Refining a minibinder against a Bacteroidota thioesterase

The surface this binder covers is the edge and face of a beta sheet, with a neighboring helical patch, on a thioesterase from Bacteroidota. It offers exposed backbone and a mixture of nonpolar and charged side chains.

Target sequence: MISFIKQVEVRWSDMDPNFHLRHSVYYDWGAYLRLSFLSEHALTPAVMQQLHFGPILFREECVFKREIVFGDIVTVDVAVSKSRRDMSRWSMVHQVWKNKDTLSAVITVDGAWLDTRIRKLAVPPPNIQSVFEIIPKTENFEWTD

Starting minibinder, 93 residues: GDDFDESFSELNFGMNMSARELKDKLRAKGVDEDRIEDLAERRESILRRVRESFEDGGGRRALDNDLTDEYLDLIDEFLDVLGDDDDFFRVHF

Co-folded model of the target and the binder:
Amino acid sequence: MISFIKQVEVRWSDMDPNFHLRHSVYYDWGAYLRLSFLSEHALTPAVMQQLHFGPILFREECVFKREIVFGDIVTVDVAVSKSRRDMSRWSMVHQVWKNKDTLSAVITVDGAWLDTRIRKLAVPPPNIQSVFEIIPKTENFEWTD
Amino acid sequence: GDDFDESFSELNFGMNMSARELKDKLRAKGVDEDRIEDLAERRESILRRVRESFEDGGGRRALDNDLTDEYLDLIDEFLDVLGDDDDFFRVHF
């Protein structure tokens, strides 16, 4: 029932030569949603830098269903679809809706946490876990361990 | 308008650079040529297998755990060598 959704700006400069939204913009919106959630829960880029931890994506996919054009009203959400119990690696999904009733795209990202001090993938510390834990989960959420 | 006759899928990887760019970065860090070739070949093999798995599943196939572990192990090896080069992998969240 809990969801995290943002309306995103569709800019003329985001259009391709056929007047449809460039594919790269969809992925940028995904990143915006992920960072917005963390930042609204006090896990800002500055805090993550101070903790010497940052998320990385190693795989990203999109299923495109309907083009977006200039003038469309677009919303994007975020939810966790998979995670290890220690949150060391995970998957998130973004639904991209246009004009309230049309699913335009579904973005799936797979990621992990990087300990930037030692430059290794690692289990995030408790204060990152506490924020990650409250990201909404999909109905088909599953633990991977 | 909406000119998709049917949905289609796109797949991107976090290590978003060409094989040539990767080798050049490894050489700049002083990595010997045998290791450069090994790392580049392992990267290409993993990316090909992930892409094949994705295409076989119609864009909805989850990676199996073993392939994911191979991919993450390779990422750790690249971090060991290229760690200061933020262009090597997407840290963006």

All structures and binding effects here are computed predictions, and experiments might show otherwise.

Initially, the binder's first strand pairs with target residues 58 to 64, its third helix lies across target F58, R89 and L121, and its tail reaches target P55 and I56. Each round makes replacements in the working design, the best so far. Residues belong to the binder unless marked as the target's.

Round 1 tries L79->Q/V91->L, and the predicted verdict is strongly destabilizing for binding. L79 in the third helix rests against target L114 and L121, and V91 in the tail against target I56. The variant cannot be placed reliably, so a penalty for putting polar glutamine against leucines is only a guess.

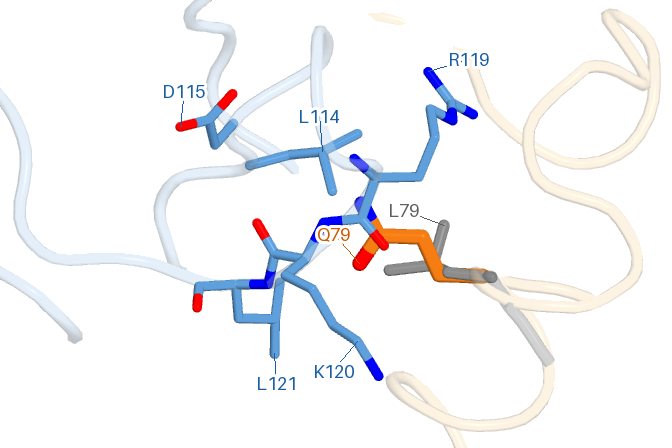
L79->Q is laid onto the earlier pose, with the old side chain gray, the new one orange, and target residues including L114 and L121 blue. The close-ups each come from a single predicted structure, whose polar contacts are dashed; the text follows the consensus of the predictions, so the two can differ.

Following E10->Y/Y71->L in round 2, the target is expected to be bound about as well as before. Strand position 10 gives up hydrogen bonds to target H23 and Y27, while helix position 71 still meets target F58. The strand finds new backbone partners, which may compensate. Like every tie, this leaves the working design unchanged.

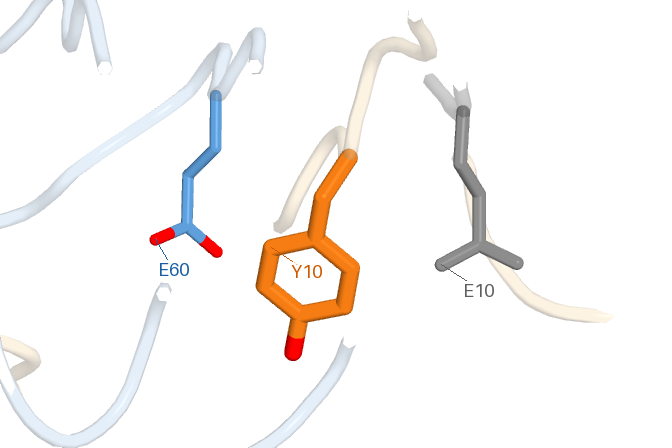
E10->Y appears near target E60, with the old binder laid onto the new pose.

In round 3, predicted affinity after E10->S/L79->A stands about level with that of the working design. The strand slips, pairing S10 with target E60 instead of C62. Alanine loses the contacts with target L114 and L121, suggesting that a large side chain at 79 is dispensable.

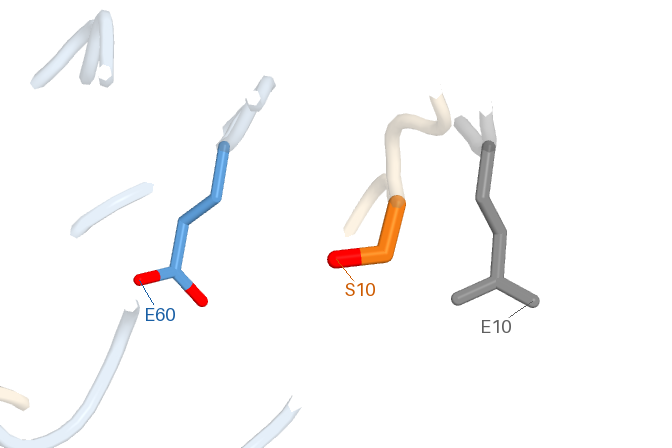
E10->S appears near target E60, with the old binder laid onto the new pose.

Round 4 brings N12->R/H92->S, computed to be stabilizing for binding, and both are kept. Arginine preserves the strand's backbone bond to target E60, adds a salt bridge to its carboxylate, and lies against target Y27. In the tail, S92 bonds backbone to backbone with target P55, which histidine only grazed. Either change could explain the gain.

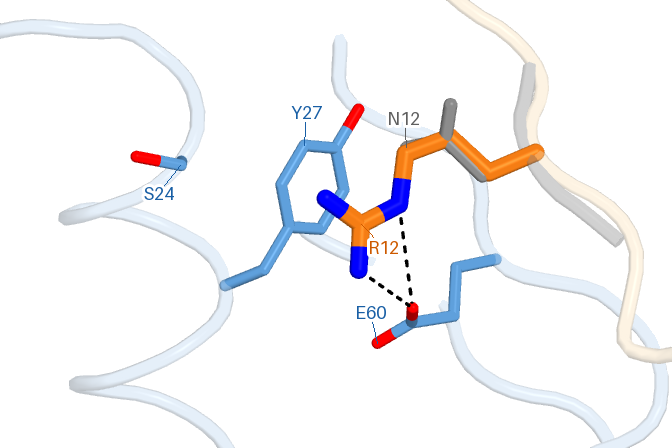
N12->R is shown with target S24, Y27 and E60.

After F4->N/S9->Q in round 5, the target is predicted to be held about equally well. Loop position 4 lets go of target F64 through E67, while Q9 on the strand settles against target V63. Either the phenylalanine contributes little or the changes offset each other.

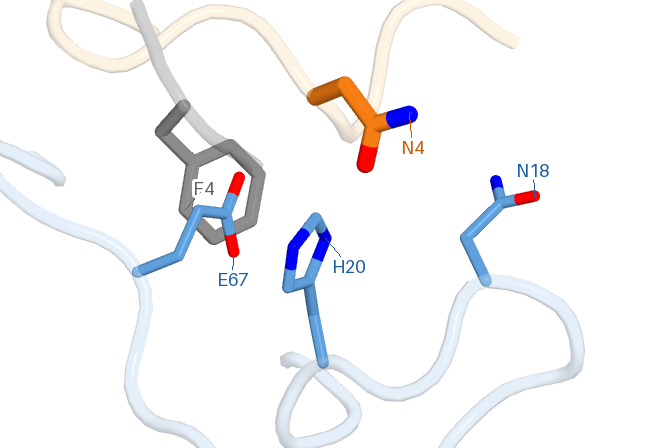
F4->N appears with target N18, H20 and E67, the old binder laid onto the new pose.

In round 6, modelled affinity after D69->Q/L79->M falls below that of the working design. Neutral glutamine reduces the salt bridge with target R89 to a hydrogen bond. Positions 75, 76 and 79 also stop packing against target L121, so the third helix may be loosened at both places.

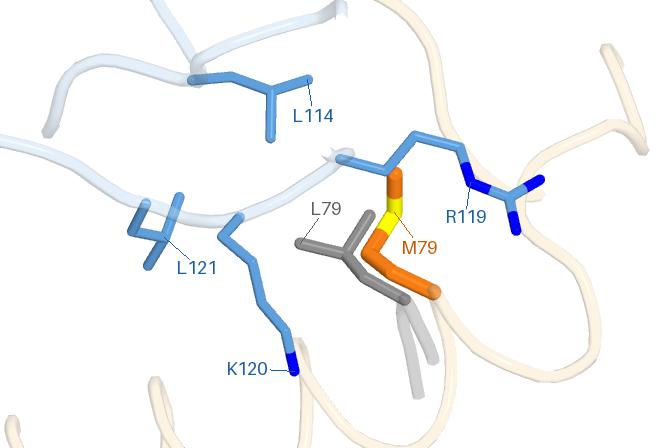
L79->M is shown with target L114, R119, K120 and L121.

Round 7 tests F4->D/S7->A, and the computed verdict is roughly neutral for binding. Position 4 again leaves the target, and loop position 7 only brushes target F64 and K65 with either side chain. F4 seems to matter less than its contacts suggest.

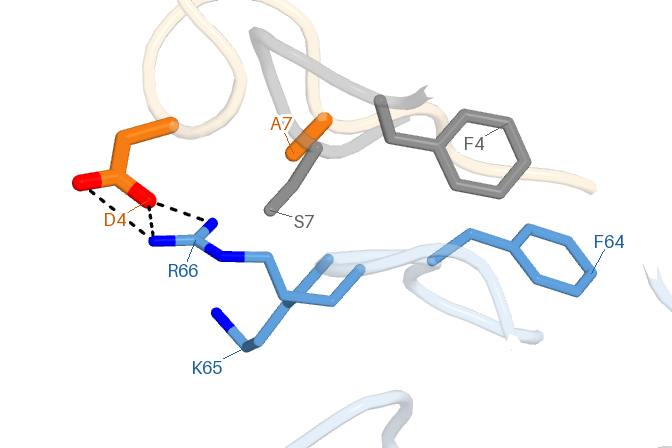
F4->D/S7->A appears with target F64, K65 and R66, the old binder laid onto the new pose.

Following F8->Y/I75->E in round 8, the target is expected to be bound far worse. Strand residue F8 normally touches target H23 and F64, and helix residue I75 sits against target F58 and L121. No dependable pose emerges. Burying a carboxylate among nonpolar groups is the likelier cause, though this pair alone cannot establish that.

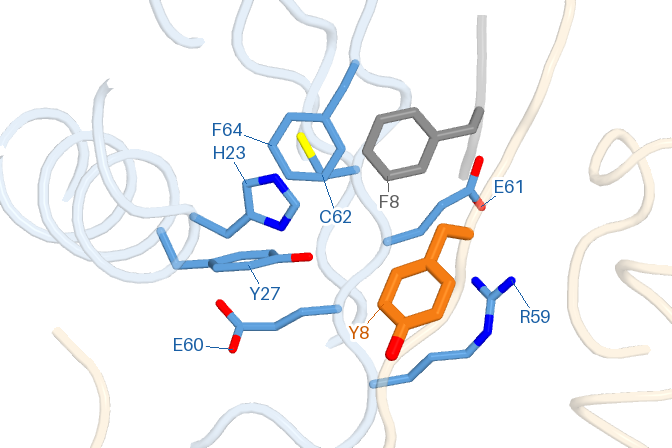
F8->Y is laid onto the earlier pose near target H23, Y27 and F64.

In round 9, predicted affinity after F8->Y/S92->L stays about level. Tyrosine retains the packing and backbone bond with target F64, which points to I75->E as the trouble in round 8. L92 loses the backbone bond to target P55, so that bond appears optional.

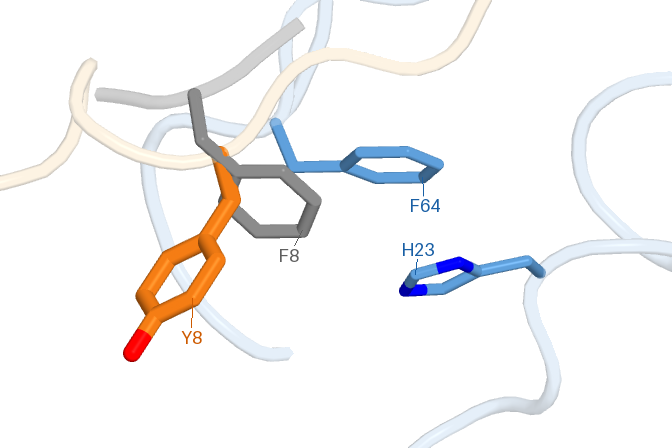
F8->Y is shown with target H23 and F64.

Round 10 introduces F13->L/F93->Y, predicted to stabilize binding, and both join the working design. On the strand, L13 lies against target R59, whereas phenylalanine hardly reached target F58. The terminal tyrosine stays among target L35, M48 and P55 and trades target P45 for L38. Better nonpolar fit at either site may be responsible.

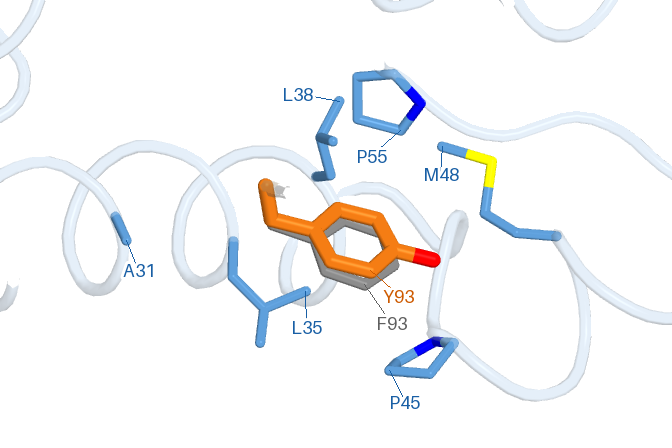
F93->Y is shown among target L35, L38, P45, M48 and P55.

With R60->A/V91->P in round 11, the target is expected to be bound worse than by the working design. Alanine removes a positive loop charge near target K65, and proline extends the tail's contact from target G54 to L114 and T116. Both look helpful locally, but the strand shifts: F8 loses its backbone bond to target F64, and E10 its hydrogen bonds to target H23 and Y27. Those losses may outweigh the gains.

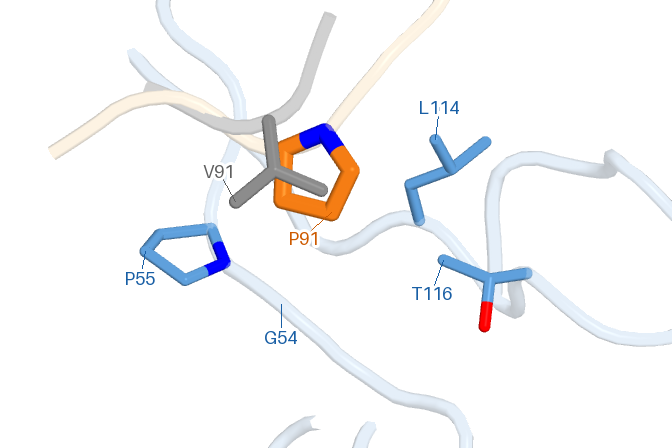
V91->P is shown with target G54, P55, L114 and T116.

In round 12, computed affinity after L72->Y/Y93->R stands far below that of the working design. Y72 keeps leucine's contacts with target F58 and R89 but leaves target L121 for G111 and A112. R93 abandons the nonpolar patch around target L35 and M48, and the binder moves. Extra bulk under the helix, charge in place of the terminal ring, or both could be at fault.

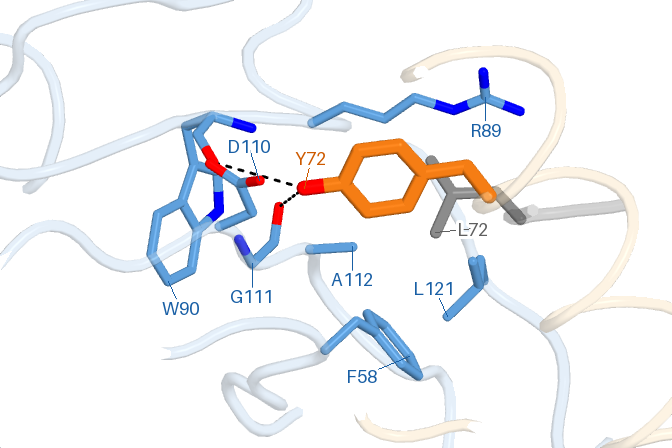
L72->Y is shown with target F58, R89, W90, G111, A112 and L121.

Round 13 makes F4->I/R90->V, and the predicted verdict is destabilizing for binding. I4 only skims target F64 and K65, where phenylalanine packed, and tail position 90 remains marginal to target I56. F8 again parts from target F64. Since losing F4 was tolerated earlier, suspicion falls on R90->V, but its contacts offer no explanation.

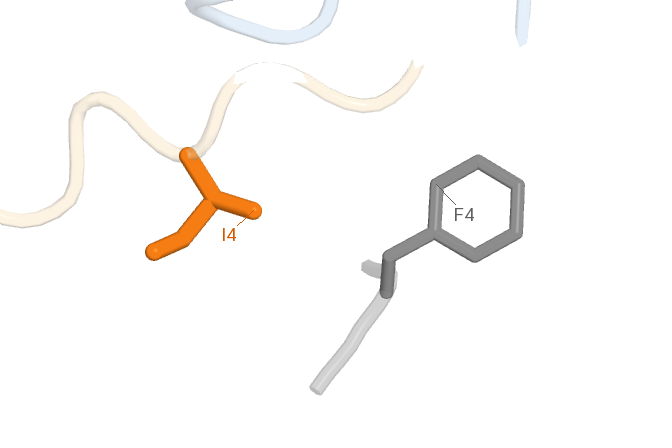
F4->I appears with the old binder laid onto the new pose and no target residue near enough to draw.

Following L13->F/D69->E in round 14, the target is predicted to be bound less well. The longer glutamate keeps the salt bridge to target R89 and also reaches target R84. Phenylalanine, however, leaves target R59 for I56 and F58, and the strand's pairing slips. Together with round 10, this suggests a preference for leucine at 13.

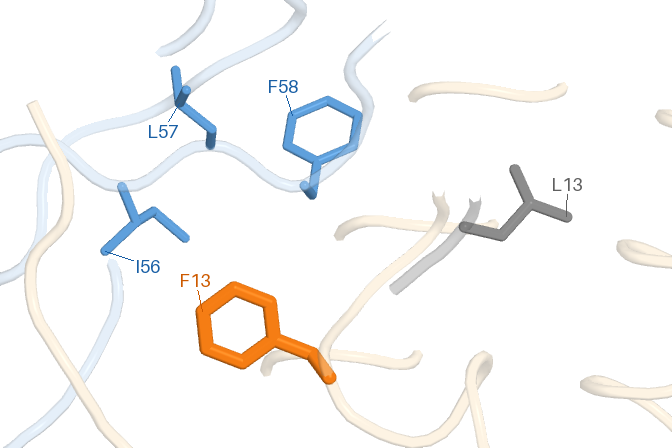
L13->F appears with target I56, L57 and F58, the old binder laid onto the new pose.

In round 15, modelled affinity after R60->A/F89->L rises above that of the working design, and both are adopted. Alanine removes the likely repulsion from target K65, nestles against target V63 and bonds through its backbone to target E61. In the tail, L89 keeps phenylalanine's contacts with target I56 and R119. R60->A also featured in round 11, so its partner evidently matters, and proline may have been the liability there.

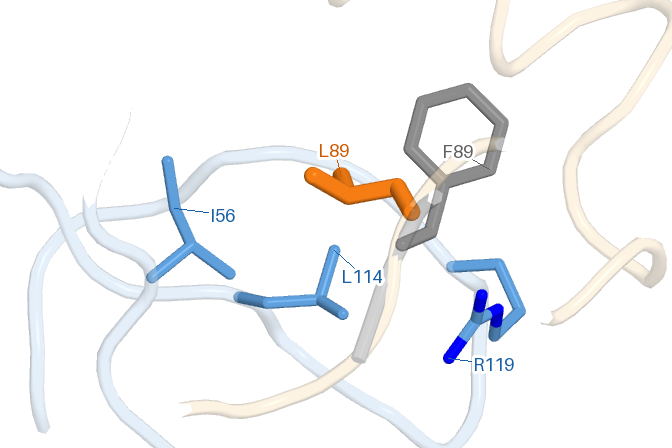
F89->L is shown with target I56, L114 and R119.

Round 16 tries S7->A/S9->K, computed to be stabilizing for binding, and both are kept. Position 7 loses its faint contacts, while lysine reaches along target V63, which serine scarcely met. The backbones of R61 and L63 gain hydrogen bonds to target T108 and D110, respectively. The tie in round 7 makes K9 the likelier contributor, although glutamine also reached target V63 without a gain, so that contact is an incomplete explanation.

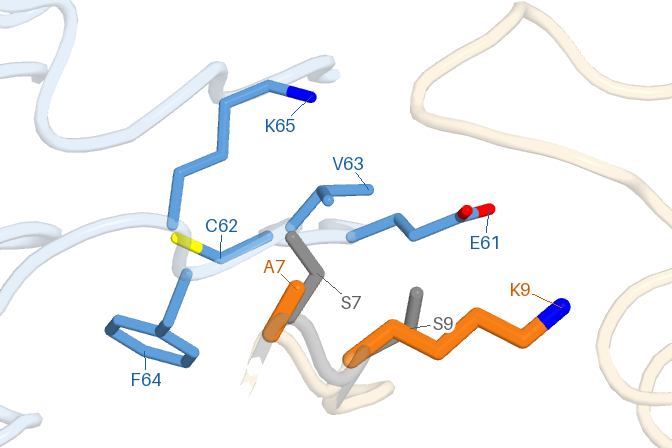
S7->A/S9->K is shown beside target E61 through K65.

This working design is the best overall and is predicted to bind far better than the start. It carries S7->A/S9->K/N12->R/F13->L/R60->A/F89->L/H92->S/F93->Y.

Final sequence: GDDFDEAFKELRLGMNMSARELKDKLRAKGVDEDRIEDLAERRESILRRVRESFEDGGGARALDNDLTDEYLDLIDEFLDVLGDDDDFLRVSY

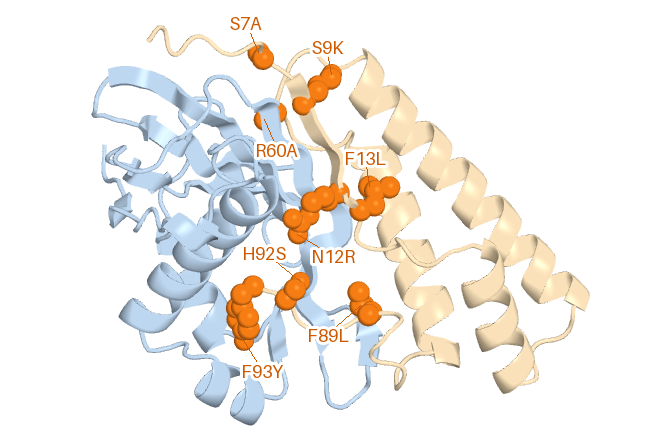
The final complex shows the target in pale blue, the binder in pale orange, and side chains that differ from the start as orange spheres.

Because replacements came in pairs, preferences at single positions remain inferences. Along the sheet edge, the predictions favor a strand paired with target F58 through F64, with an aromatic ring at 8, lysine at 9, arginine at 12 facing target E60, and leucine at 13. Across the sheet face, they favor aliphatic L72 and I75 near target L121, and aspartate at 69 against target R89. In the loops, they favor small, uncharged A60 together with leucine at 89, valine retained at 91, and tyrosine at 93 in the nonpolar patch. Positions 4, 7 and 92 appear more forgiving. The predictions argue against charge at 75 or 93, a bulky ring at 72 and proline at 91, and no variant that shifts the strand's pairing comes out ahead.